# Edits to an antibody Fv modelled against fungal ribosomal protein eL22

The starting design was an antibody Fv that sat against a loop-rich surface of its target, the fungal large ribosomal subunit protein eL22. Every structure and binding outcome described here was predicted by computation, and none was measured.

Target sequence: MAIIKPAPIPSRKFVIDCTKPVNDGVFDVALFEKFLHDRIKVHGKTGNLDHIVNVSRSGAVVTISVQNIEFSKRYLKYLSKKFLKKNSLKDWLRVVSLDKATYQLRYYNINADAAEESSDEE

Starting design: VH: QVQLQQSGPRLVRPSQTLSLTCAISGDSISRRGVRWNWIRQSPSRGLEWLGYTKYGSGGGNDYAVSVKSRITVNPDTSRNQFTLQLNSVTPEDTALYYCARETIVEPFLYWGQGTLVTVSS VL: QSALTQPASVSGSPGQSITISCTGTSSDVGNYNLMSWYQQHPDKAPKVLLYYVNKRPSGVSSRFSGSKSGNTASLTISGLQAEDQADYHCSSLVQYRILVFGGGTKLTVL

Numbering runs sequentially along each chain, without an antibody scheme. Binder residues are prefixed VH or VL, and all others belong to the target.

VH I104, in CDR-H3, lay against the hydrophobic side chains of V26, W92 and Y107, while VH V105 also met Y107. VH R35 and VH K54 formed salt bridges with D91. Further along the target, VH R31, VH R32, VH R101 and VH T103 held the stretch from Y108 to I110. The light chain covered D24 to V26, and its CDR-L3 reached S88 and L89. Each variant was made from, and compared with, the best design so far, called the template.

## 1. VH G33->P and VH R101->H

The predicted effect of VH G33->P with VH R101->H was negative. The glycine had only grazed D91, W92, Y108 and I110, whereas proline rested on Y108. However, histidine lost the arginine's hydrogen bond to the I110 backbone and found no stable partner, and VH V105 let go of Y107. These losses may have outweighed the new contact, although the edits were not separated.

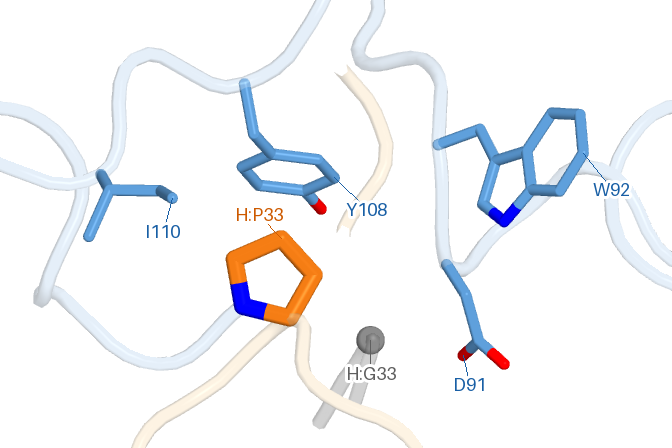
VH G33->P near target D91, W92, Y108 and I110, with the old side chain gray, the new one orange and target residues blue. These views use one predicted model apiece and draw its polar contacts as dashes; some don't hold up in repeat predictions, and the text doesn't count them.

## 2. VH R32->N and VL L34->W

Together, VH R32->N and VL L34->W were expected to hurt greatly. In the template, the arginine lay against Y108 and hydrogen-bonded to it, and the leucine touched V26. The variant could not be placed reliably on the target. Asparagine may have been too short to reach Y108, or tryptophan too bulky beside V26.

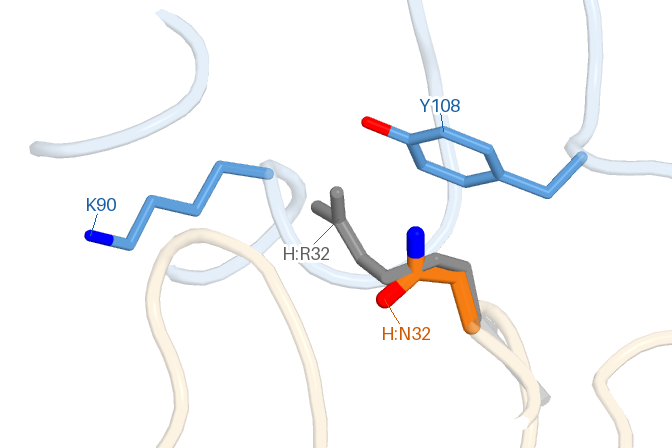
VH R32->N overlaid on the template's pose, with target K90 and Y108.

## 3. VL R97->K

VL R97->K left predicted binding about the same and was not kept. Arginine had leaned on S88, which lysine only brushed, suggesting that this contact contributed little.

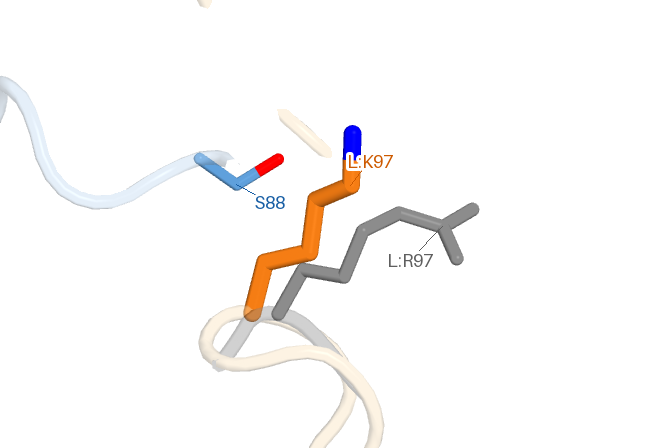
VL R97->K beside target S88.

## 4. VH I104->L

The predicted effect of VH I104->L was neutral, so the template stood. Leucine met V26, W92 and Y107 as isoleucine had. This patch apparently accepted a differently branched hydrophobic side chain of the same size.

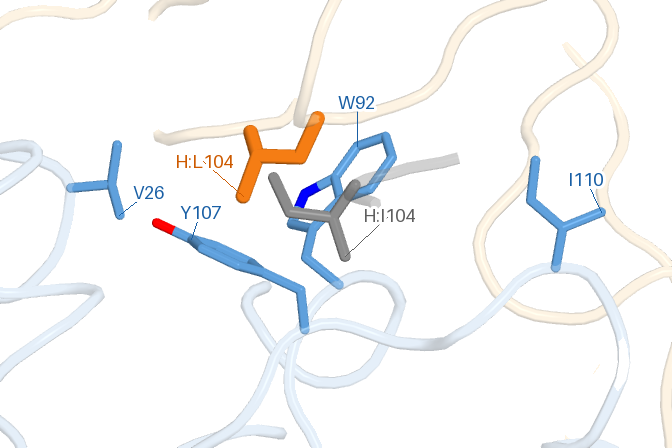
VH I104->L among target V26, W92, Y107 and I110.

## 5. VH V105->I and VL Y96->R

VH V105->I with VL Y96->R was expected neither to help nor to hurt appreciably, and the pair was not adopted. Isoleucine preserved the contact with Y107. Arginine retained the tyrosine's hydrogen bond to the V26 backbone and added one to the N87 backbone. It stayed against S88 and L89 but traded packing against V26 for W92. Its long chain and polar tip may have covered both roles of the tyrosine.

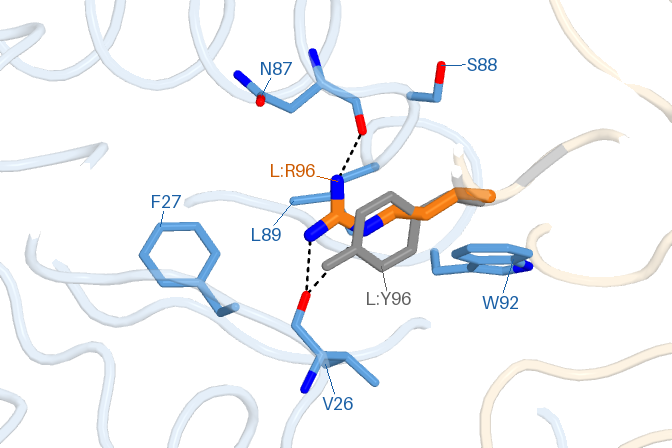
VL Y96->R with target V26, F27, N87, S88, L89 and W92.

## 6. VH I104->T

VH I104->T was predicted to destabilize the complex severely. Isoleucine had bridged V26, W92 and Y107, but with threonine no dependable binding geometry emerged. Since leucine was tolerated, the likely problem was a smaller, more polar side chain facing a hydrophobic patch.

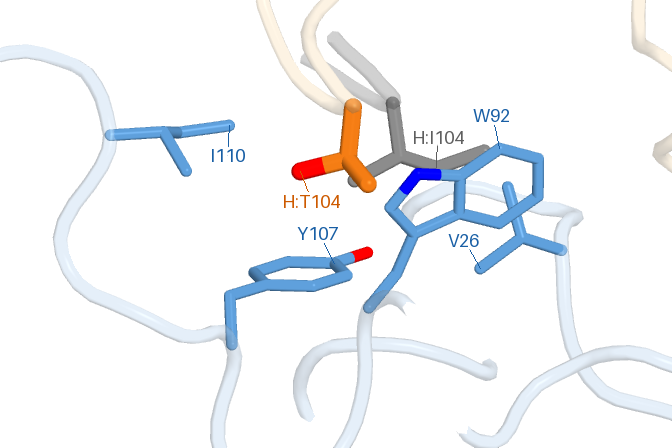
VH I104->T overlaid on the template's pose, with target V26, W92, Y107 and I110.

## 7. VH R31->K and VH E102->V

With VH R31->K and VH E102->V, the Fv was far less likely to bind, by the model. The arginine had hydrogen-bonded to the N109 backbone and rested on I110, while the glutamate only skimmed W92. The variant's placement was too uncertain to assign contacts. Lysine offers fewer hydrogen-bonding geometries than arginine, and valine could have altered CDR-H3, so either edit might have been responsible.

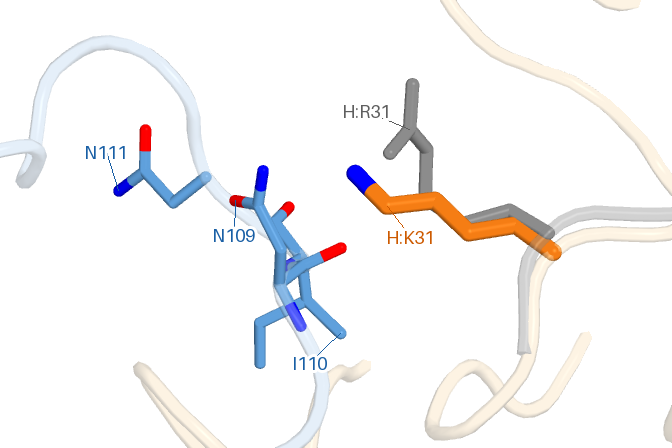
VH R31->K overlaid on the template's pose, with target N109, I110 and N111.

## 8. VH G33->L

VH G33->L had a strongly negative predicted effect. The glycine had sat at the edge of contact with D91, W92, Y108 and I110, and the leucine variant yielded no trustworthy complex. That arrangement probably left too little room for leucine.

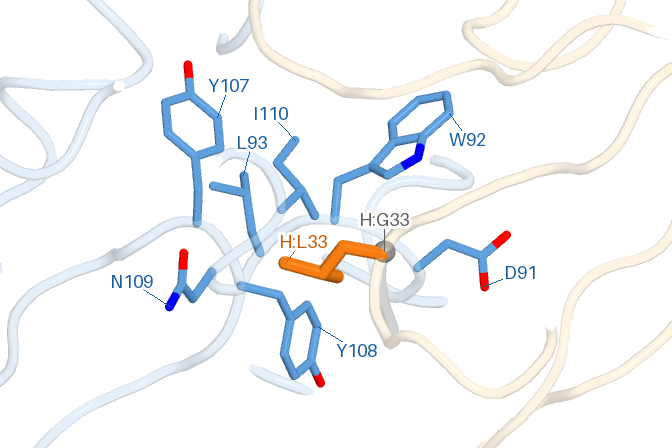
VH G33->L overlaid on the template's pose, with target D91 to L93 and Y107 to I110.

## 9. VH R35->H and VH K54->H

VH R35->H and VH K54->H were together predicted to stabilize the complex, and both entered the template. The salt bridges to D91 gave way to hydrogen bonds from the histidines, which both lay against D91, and VH H35 maintained contact with W92. Elsewhere, VH R32 gained a salt bridge to E121, and the VL Y96 backbone gained a hydrogen bond to W92. Compact rings may have fitted around D91 better than long, flexible cations, though the benefit could also have come from these other contacts.

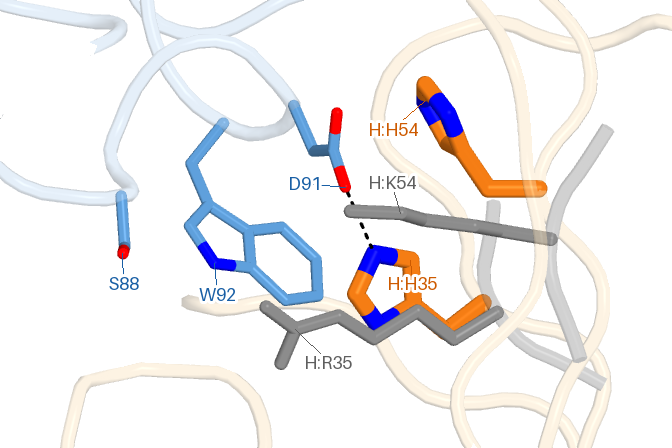
VH R35->H and VH K54->H with target S88, D91 and W92.

## 10. VH R32->Y and VH T103->S

Combining VH R32->Y with VH T103->S was expected to hurt badly. The arginine had touched Y108 and paired with E121, and the threonine had rested on I110. The variant had no well-defined position on the target. Loss of the positive charge or of threonine's methyl group could have loosened the hold on the target's C-terminal stretch.

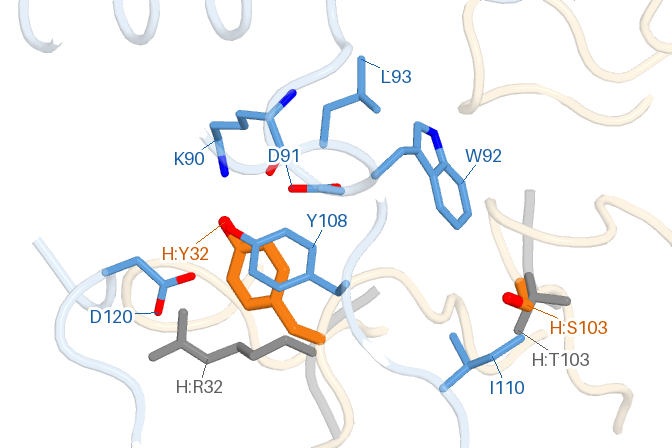
VH R32->Y and VH T103->S overlaid on the template's pose, with target residues including W92, Y108, I110 and D120.

## 11. VH I104->L, VH V105->Q and VL Y96->F

VH I104->L, VH V105->Q and VL Y96->F made the Fv more likely to bind, by the model, and all were carried forward. Leucine kept W92 and Y107 but no longer reached V26, and glutamine stayed against Y107. Phenylalanine gave up the hydrogen bond to the V26 backbone, retained its own backbone bond to W92, and extended its packing from V26 and L89 to include S88 and W92.

Nearby, VL Y32 met V26, VL R97 met S88, and VL N33 formed a backbone-to-backbone hydrogen bond with G25. The salt bridge from VH R32 to E121 disappeared. Closer seating of the light chain plausibly explained the gain. Leucine alone had been neutral in an earlier template, and no single edit could be credited.

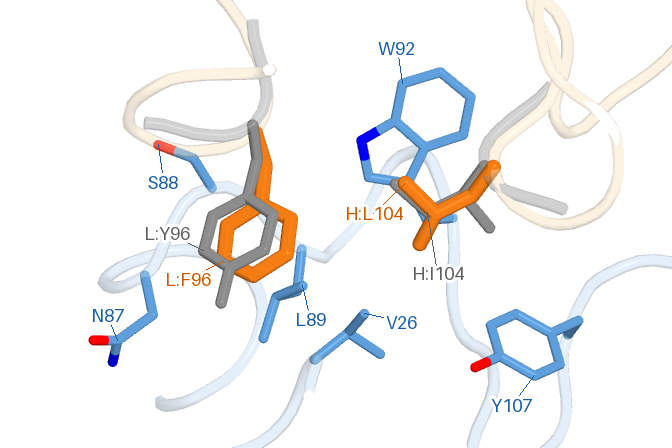
VL Y96->F and VH I104->L with target V26, N87, S88, L89, W92 and Y107.

## 12. VH R31->M, VH G33->W and VL Y52->F

The combination of VH R31->M, VH G33->W and VL Y52->F was predicted to destabilize the complex. In this template the arginine touched I110 and hydrogen-bonded to the N111 backbone, whereas methionine met Y108. Tryptophan spread over D91, W92, R94 and Y108. Phenylalanine kept D24 and V26, but packed against Y107 without the tyrosine's hydrogen bond.

Meanwhile, VH R32 lost Y108, and VH R101 and VH T103 lost I110. The large indole may have gained its contacts by displacing this stretch, although the other edits also removed hydrogen bonds.

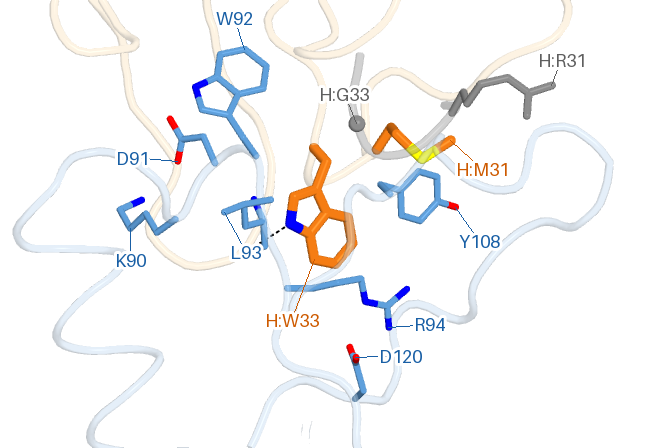
VH G33->W and VH R31->M with target residues including D91, W92, R94 and Y108.

## 13. VH G56->S, VH Q105->P and VH P107->G

For VH G56->S, VH Q105->P and VH P107->G, the joint predicted effect was negative. VH positions 56 and 107 had no lasting target contact before or after, and the new proline still met Y107. Yet the Fv shifted, breaking the hydrogen bonds from VH R101 to I110 and VL N33 to G25, and separating VL Y32 from V26. Proline and glycine strongly influence backbone shape, so altered loops may have caused the movement.

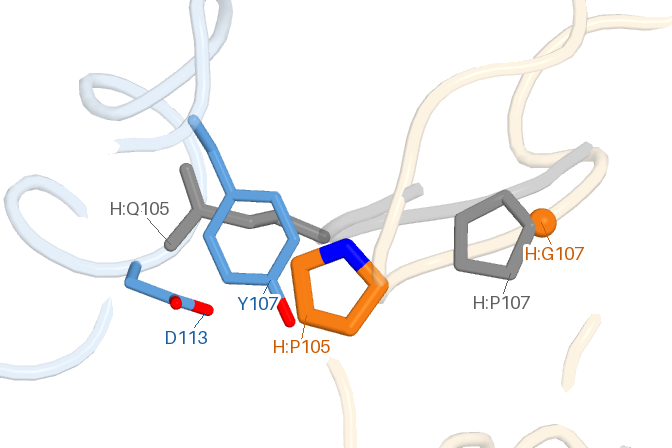
VH Q105->P and VH P107->G with target Y107 and D113, the template binder overlaid on the new pose.

## 14. VL Q95->N

VL Q95->N was expected to help and was retained. Both amides made only glancing contact with S88, so local contacts did not explain the result. The new hydrogen bonds arose in the heavy chain: from VH R31 to the A114 backbone, from the VH R31 backbone to E116, and between the backbones of VH G33 and target D91. The shorter side chain may have acted indirectly.

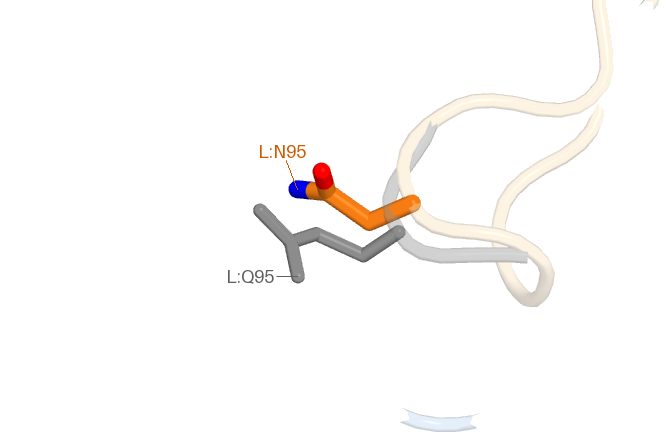
VL Q95->N, with no target residue near enough to be drawn.

## The final design and the target's preferences

Variant 14 was the best overall and, by the model, far more likely to bind than the starting design. It carried VH R35->H, VH K54->H, VH I104->L, VH V105->Q, VL Q95->N and VL Y96->F.

Final design: VH: QVQLQQSGPRLVRPSQTLSLTCAISGDSISRRGVHWNWIRQSPSRGLEWLGYTHYGSGGGNDYAVSVKSRITVNPDTSRNQFTLQLNSVTPEDTALYYCARETLQEPFLYWGQGTLVTVSS VL: QSALTQPASVSGSPGQSITISCTGTSSDVGNYNLMSWYQQHPDKAPKVLLYYVNKRPSGVSSRFSGSKSGNTASLTISGLQAEDQADYHCSSLVNFRILVFGGGTKLTVL

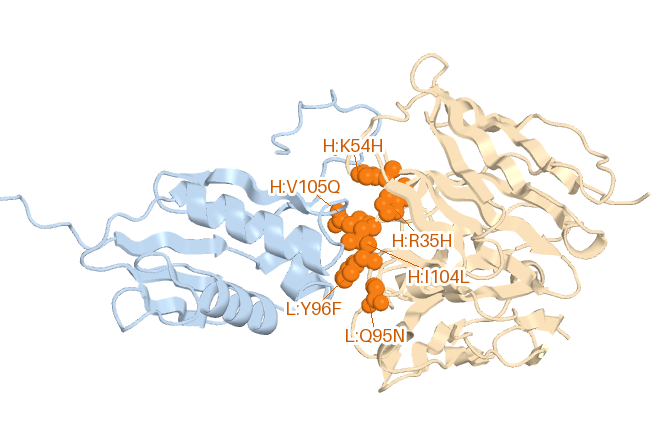
The final complex, with the target pale blue, the binder pale orange and side chains that differ from the start as orange spheres.

The predictions favored hydrophobic cover over V26, L89, W92 and Y107, supplied by leucine or isoleucine at VH 104 together with VL L34, VL Y52 and a large side chain at VL 96, phenylalanine in the best combination. At D91, they preferred paired histidines at VH 35 and VH 54 to the original salt bridges. The stretch from Y108 onward was best held by arginines at VH 31, VH 32 and VH 101 and threonine at VH 103, although none of these was edited alone. Glycine was favored at VH 33 and asparagine at VL 95, while VL 97 tolerated lysine and VH 105 accommodated valine, isoleucine or glutamine.

The predictions argued against a small polar residue at VH 104, added bulk at VH 33 and, less certainly, rearranging prolines and glycines in the heavy-chain loops. They also disfavored variants that gained new packing while giving up their hold on I110.